# Mutating a nanobody against a Vibrio acyl-CoA synthetase

A tyrosine on one of the target's helices sat in the middle of this site, within reach of two of the nanobody's loops. The target was an acyl-CoA synthetase from Vibrio, possibly just one domain of it. Everything said here about binding comes from predicted structures, and nothing was measured.

Target: MKALITILCMFFAFTATAGERMVQNNKKLYSDTFASKEEAINAGFNMYDSLASANDNQLRWKLNPTGQSVVGHSMNVESAQVRVEEVPVSRGTVEYRAIVDVDFNYRVNEDGR

Starting nanobody: QVQLVESGGGLVQAGDSLRLSCAASGRTFSLNHMAWFRQAPGKEREFVAAISWFKSLKYYADSVRGRFTISKDNAKNTVNLRMNSLKSEDTAIYYCAASEDASFRTIISPKSDFYWGQGTQVTVSS

The predicted pose of the binder on its target:
């Protein structure tokens, strides 16, 4: 079984070789809405702290680079910015939510041909 | 037990670029964040940019976002601030700061328990 798998991998190196490439991406993460701006600010910075301490699996979960074959342990957050926006939640009522704007990069395996 | 030394300040014209460096020495393994603050004459010291020590996650004040870039050189234990498209309102003494606090919220307000450098003057003439 292992010998057959090894030979198969060698044969695929003959036809076309998948390479790695760097991908730059951006995602906005949103908090729940809050009645006060201060609560939204706190939520935004808690989300920032989460990114700053996250391991690779946690980053993949949070940033979810869907439809890509991400190379293990390649997730890297570059920057995050926190801002707060007003959200109309009903007529005459405004709440606040944080937006964490995340710039990140990772490597992906490209399918060979 | 961490010492910070800034360099790279000077007199430039509006639109110019400048690069500040902050060298950290001592027990730097205990740091969680490094940041730049600035203080214009007659104003309070304000946050400019920060970088988390281990993930190199960056955060910028709105007034500098898109113009300034903070970066870290692990080999030299230095944090750099590249300042592009400088404006007269960027004139200030720029201070390097370092914090052992894991919570990022604490780095955006100047605190006496941070490690502080001596400051480097940046003057932008119009």
């Amino acid at each position: 079984m292992k010998a057959l798998i090894t030979i198969l991998c060698m044969f695929f190196a003959f036809t076309a070789t998948a390479g790695e490439r760097m991908v730059q991406n951006n995602k906005k993460l949103y908090s729940d809405t809050f009645a006060s701006k201060e609560e939204a600010i706190n939520a935004g910075f808690n989300m920032y702290d989460s990114l700053a301490s996250a391991n690779d699996n946690q980053l993949r979960w949070k940033l979810n680079p869907t439809g890509q074959s991400v190379v293990g342990h390649s997730m890297n957050v570059e920057s995050a910015q926190v801002r707060v926006e007003e959200v109309p939640v009903s007529r005459g009522t405004v709440e606040y939510r944080a937006i964490v704007d995340v710039d990140f990069n990772y490597r992906v395996n490209e399918d060979g041909r | 037990q961490v010492q910070l030394v800034e360099s790279g300040g000077g007199l430039v014209q509006a639109g110019d670029s400048l690069r500040l460096s902050c060298a950290a020495s001592g027990r730097t393994f205990s740091l969680n964040h490094m940041a730049w603050f600035r203080q214009a004459p007659g104003k309070e010291r304000e946050f400019v940019a920060a970088i988390s020590w281990f993930k190199s996650l960056k955060y910028y004040a709105d007034s500098v976002r898109g113009r300034f870039t903070i970066s870290k050189d692990n080999a030299k234990n230095t944090v750099n601030l590249r300042m592009n498209s400088l404006k007269s309102e960027d004139t200030a003494i720029y201070y390097c700061a370092a914090s052992e606090d894991a919570s990022f919220r604490t780095i955006i307000s100047p605190k006496s328990d941070f490690y502080w450098g001596q400051g480097t003057q940046v003057t932008v003439s119009s």

Numbering runs sequentially along each chain, without an antibody scheme. The tyrosine was target Y48, with F45 on the same helix and a strand, V77 to V82, alongside. The nanobody's CDR2 paired with that strand while CDR3 lay against the helix. Each round mutated the template, meaning the best design so far, and was compared with it.

## Round 1: R105→L

R105→L was predicted to diminish binding sharply. This CDR3 arginine had hydrogen-bonded to target N42 and rested against F45. Leucine keeps some greasy bulk but cannot make that bond, which may be part of why the variant had no reliable placement.

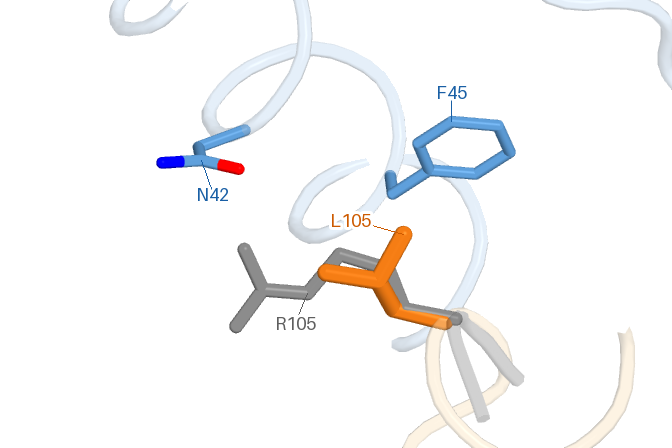
R105→L near target N42 and F45, with the old side chain in gray, the new one in orange and target residues in blue. Dashes in these pictures mark polar contacts in a single prediction; the text goes by what most predictions agree on, which may be fewer bonds.

## Round 2: L57→W

With L57→W, the modelled interaction got much weaker. The CDR2 leucine had nestled among target Y48, L51, A52, V77, S79 and A80, between helix and strand. No convincing complex emerged, probably because tryptophan was too large for that space.

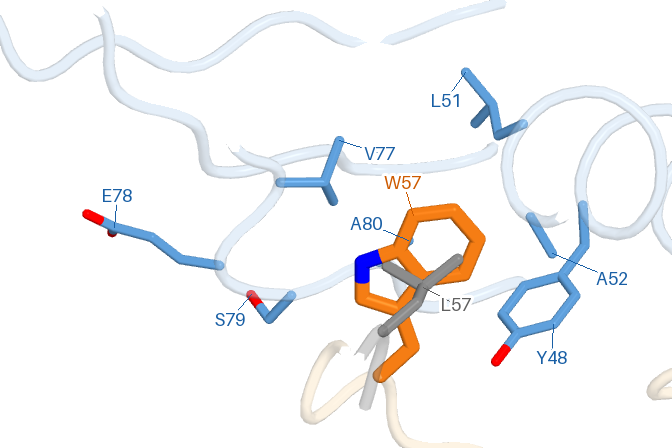
L57→W among target Y48, L51, A52 and V77 to A80.

## Round 3: F104→W

Predicted affinity fell steeply with F104→W. In CDR3, F104 had leaned on target F45 and Y48, its backbone hydrogen-bonding to D49. The binding mode became uncertain, suggesting that a larger ring fitted this aromatic patch poorly.

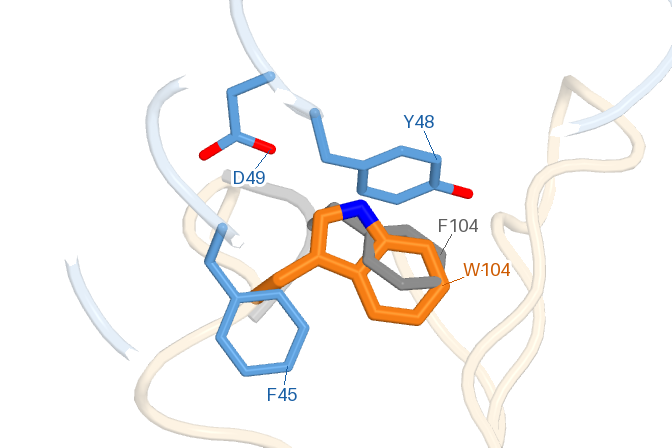
F104→W beside target F45, Y48 and D49.

## Round 4: Y59→P

Y59→P was expected to be a far weaker binder. This CDR2 tyrosine had touched target F45, Y48, Q81 and V82 and hydrogen-bonded to the V82 backbone. Proline removes the aromatic ring and hydroxyl and suits strands badly, any of which could explain the lack of a dependable pose.

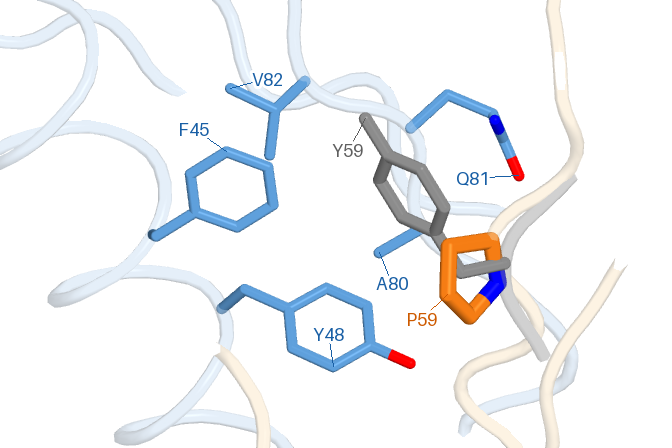
Y59→P laid onto the template's pose, near target F45, Y48 and A80 to V82.

## Round 5: L57→N + F104→P + I108→V

The predicted effect of L57→N + F104→P + I108→V was strongly negative, with no trustworthy complex. Asparagine put a polar group at the leucine's largely hydrophobic site, proline removed a ring from the target helix, and valine shortened a CDR3 contact with target F45. Their separate shares could not be told apart.

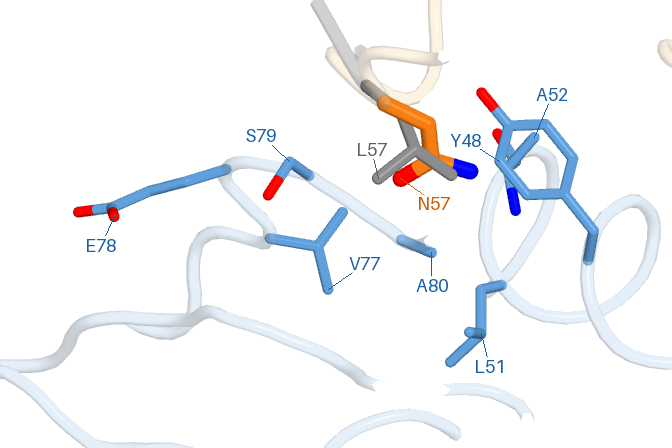
L57→N laid onto the template's pose, among target Y48, L51, A52 and V77 to A80.

## Round 6: Y59→F

Y59→F greatly decreased predicted affinity. Phenylalanine lacks only the hydroxyl, yet the nanobody could no longer be placed with confidence. That pointed to the hydrogen bond with the target's V82 backbone as something a ring alone could not replace.

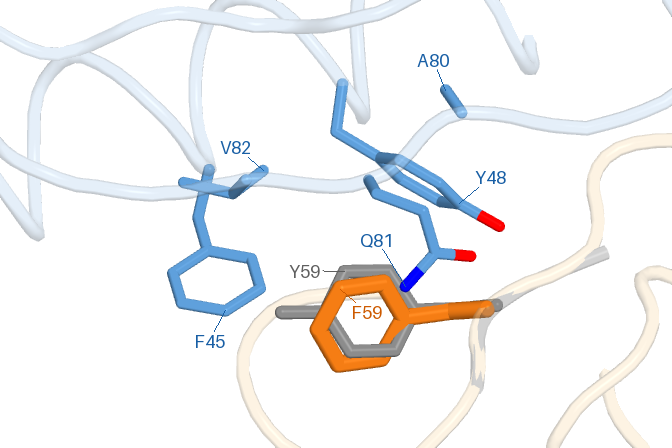
Y59→F laid onto the template's pose, near target F45, Y48 and A80 to V82.

## Round 7: K55→S

The modelled interaction got weaker with K55→S. The CDR2 lysine had lain against target A52 and hydrogen-bonded to the backbone of target A54. Serine, short and uncharged, probably could not reach as well, and the pose was left in doubt.

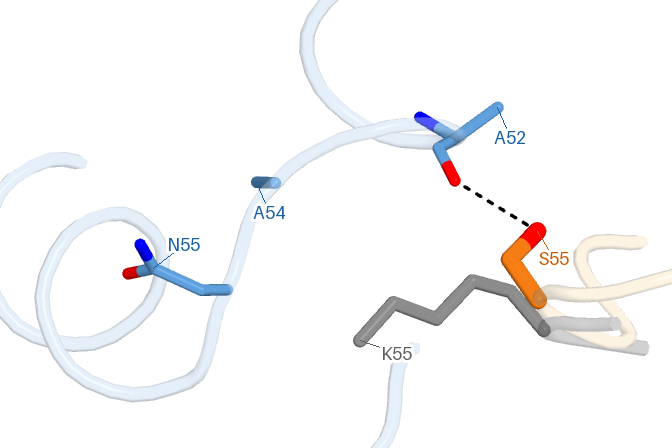
K55→S near target A52, A54 and N55.

## Round 8: S56→N

S56→N was predicted to diminish binding, and gave no reliable pose. This CDR2 serine had only grazed target V77 and E78, so the contacts did not explain the loss.

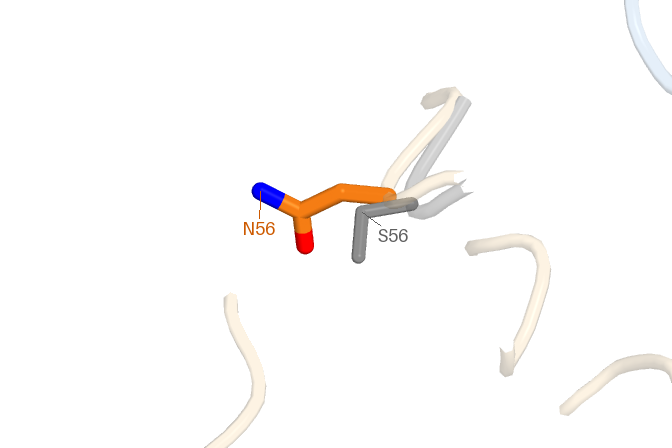
S56→N, with no target residue close enough to be drawn.

## Round 9: Y59→R

Y59→R made a much weaker predicted binder. Arginine can donate hydrogen bonds, but no well-defined complex formed. Together with the earlier mutations here, this suggested that the position needed both a ring against target F45 and Y48 and a hydroxyl held toward V82.

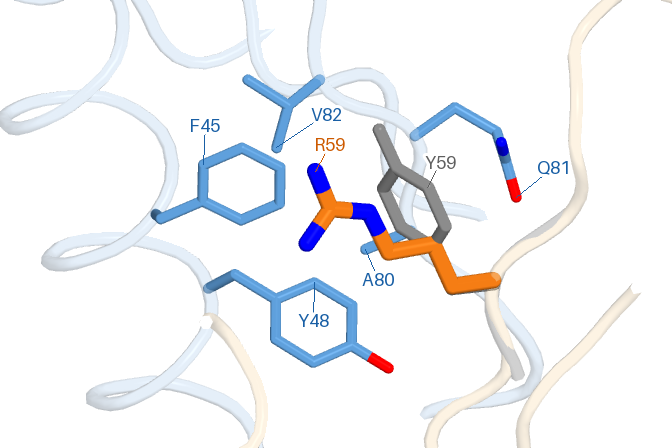
Y59→R laid onto the template's pose, near target F45, Y48 and A80 to V82.

## Round 10: K55→N + S103→R + R105→E

Predicted affinity dropped heavily with K55→N + S103→R + R105→E, and the placement was uncertain. The mutations shortened the lysine by target A52, enlarged a CDR3 serine that had brushed target D49, and reversed the charge beside N42. Glutamate may have been unwelcome near the target's acidic E38, but no mutation was isolated.

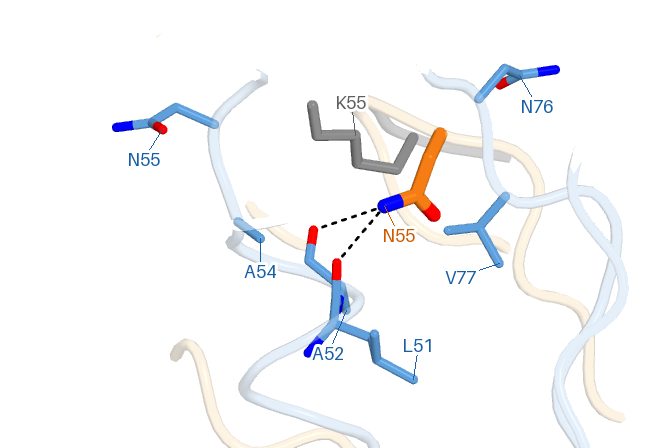
K55→N near target L51, A52, A54, N55, N76 and V77.

## Round 11: S56→L + Y59→F + F104→I

S56→L + Y59→F + F104→I had a large negative predicted effect and no credible pose. Losing the hydroxyl that faced target V82 had already been costly alone. Little could therefore be learned about the leucine near the target strand or the isoleucine near its helix.

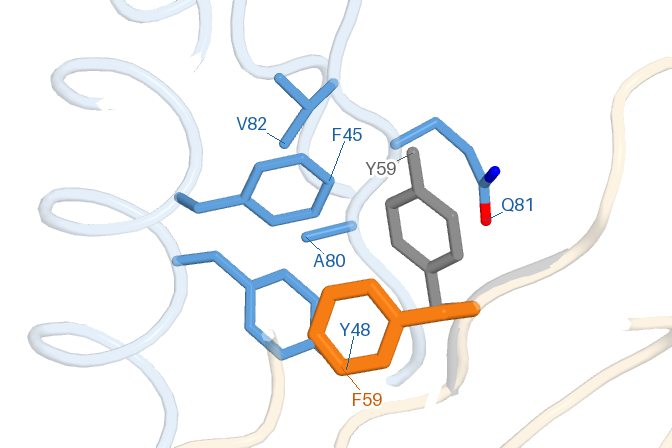
Y59→F laid onto the template's pose, near target F45, Y48 and A80 to V82.

## Round 12: K55→R

K55→R was predicted to boost binding greatly. Arginine kept the lysine's contacts with target A52 and A54, reached target L59 and V77, and formed a salt bridge with target D56. Its length and broad charged tip seemed to suit this partly greasy, partly acidic spot. Elsewhere, nanobody R105 picked up target I41, while framework R65 lost its salt bridge to target D101. This variant became the template.

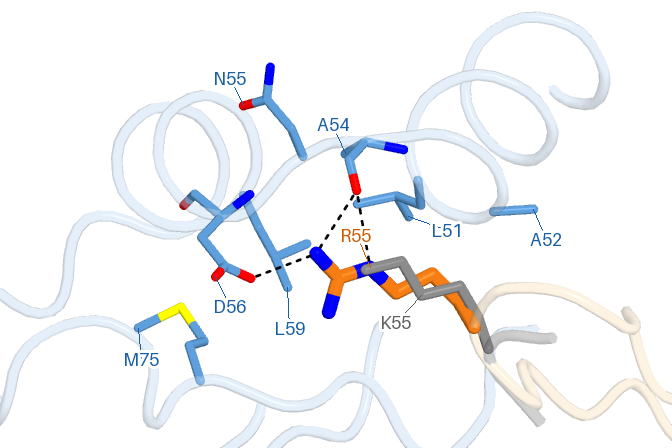
K55→R near target L51, A52, A54, N55, D56, L59 and M75.

## Round 13: F54→P

The modelled interaction got stronger with F54→P. Both side chains touched target S53, so the gain seemed to lie with the CDR2 neighbours. Nanobody S52 now contacted and hydrogen-bonded to target Y48, and the R55 backbone bonded to that of target A52. Proline may have held the loop in a better-fitting shape, and it was carried forward.

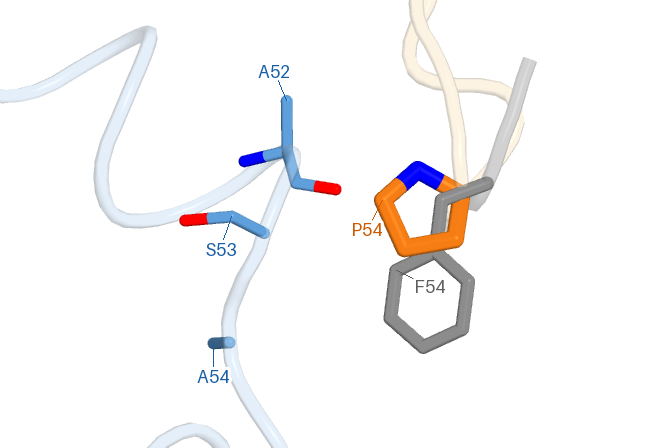
F54→P beside target A52, S53 and A54.

## Round 14: S52→R + P54→V + L57→V

S52→R + P54→V + L57→V was expected to bind far more weakly. Arginine replaced the small serine bonded to target Y48, one valine removed the proline's constraint, and the other shortened the side chain between the target's helix and strand. Any of these might have unsettled the pose, which was no longer reliable.

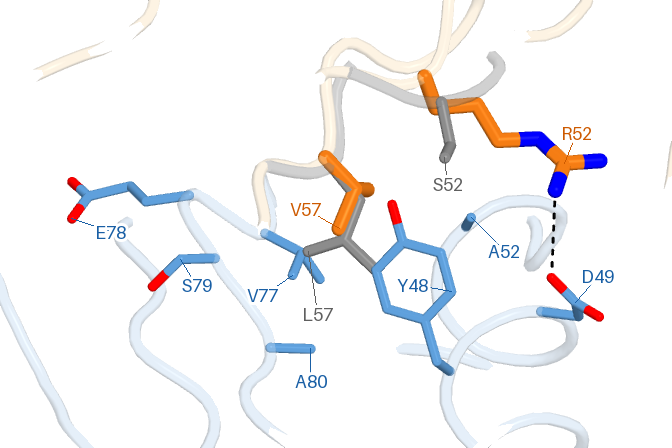
L57→V and S52→R near target Y48, D49, A52 and V77 to A80.

## Round 15: F29→S + I108→V + F114→N

Predicted affinity increased with F29→S + I108→V + F114→N. Valine touched target F45 as isoleucine had. Positions 29 in CDR1 and 114 in CDR3 made no consistent target contact before or after, so the contacts left the gain unexplained. All three mutations entered the template, with none individually credited.

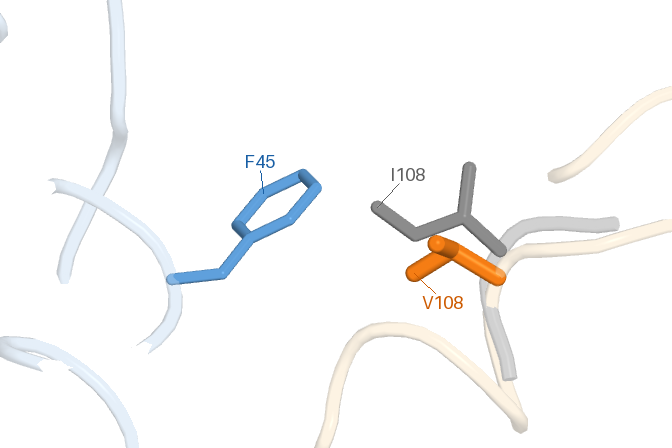
I108→V against target F45.

## Round 16: L57→I + F104→I + R105→A

The predicted effect of L57→I + F104→I + R105→A was negative. Both isoleucines kept their predecessors' contacts. Alanine still touched target F45 but gave up the hydrogen bond to N42 and a salt bridge to E38 that R105 made in this template.

Nanobody S103 gained a hydrogen bond to target D49, but P54 left target S53, R55 left V77, and Y59 lost its bond to V82. The missing polar contacts were a plausible cause, though the mutations were not separated. The template stayed unchanged.

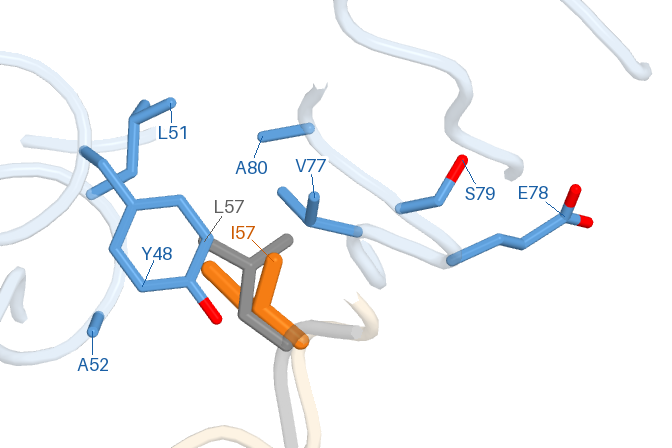
L57→I among target Y48, L51, A52 and V77 to A80.

## The resulting nanobody

The best design came from round 15 and carried F29→S + F54→P + K55→R + I108→V + F114→N. Its interface was confidently modelled, and it was expected to be a much stronger binder than the starting nanobody.

Final sequence: QVQLVESGGGLVQAGDSLRLSCAASGRTSSLNHMAWFRQAPGKEREFVAAISWPRSLKYYADSVRGRFTISKDNAKNTVNLRMNSLKSEDTAIYYCAASEDASFRTIVSPKSDNYWGQGTQVTVSS

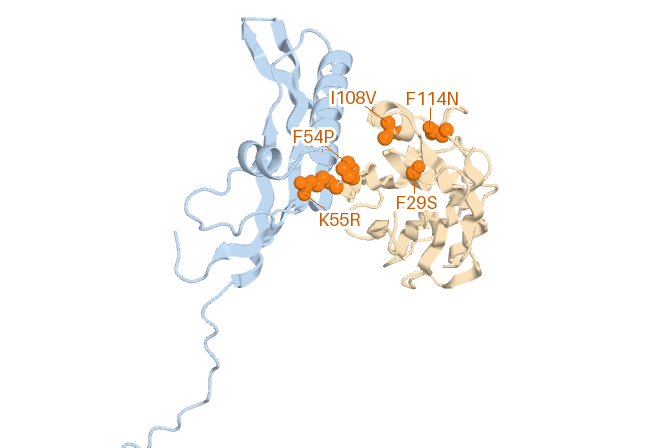
The final complex, with the target in pale blue, the nanobody in pale orange and side chains that differ from the start as orange spheres.

## What this target wants from a binder

The predictions favored a CDR2 that paired with the target strand through the K58 backbone and covered the space beside the helix. That meant a medium hydrophobic side chain at 57, preferably leucine, and tyrosine at 59 for its ring and hydroxyl. Arginine at 55 reached target D56, while proline at 54 accompanied a hydrogen bond from S52 to target Y48.

In CDR3, they favored phenylalanine at 104 against target F45 and Y48, arginine at 105 toward E38 and N42, and a modest aliphatic residue at 108.

They disfavored tryptophan at 57 or 104, short side chains at 55, asparagine at 56, and every replacement tried for Y59 or R105.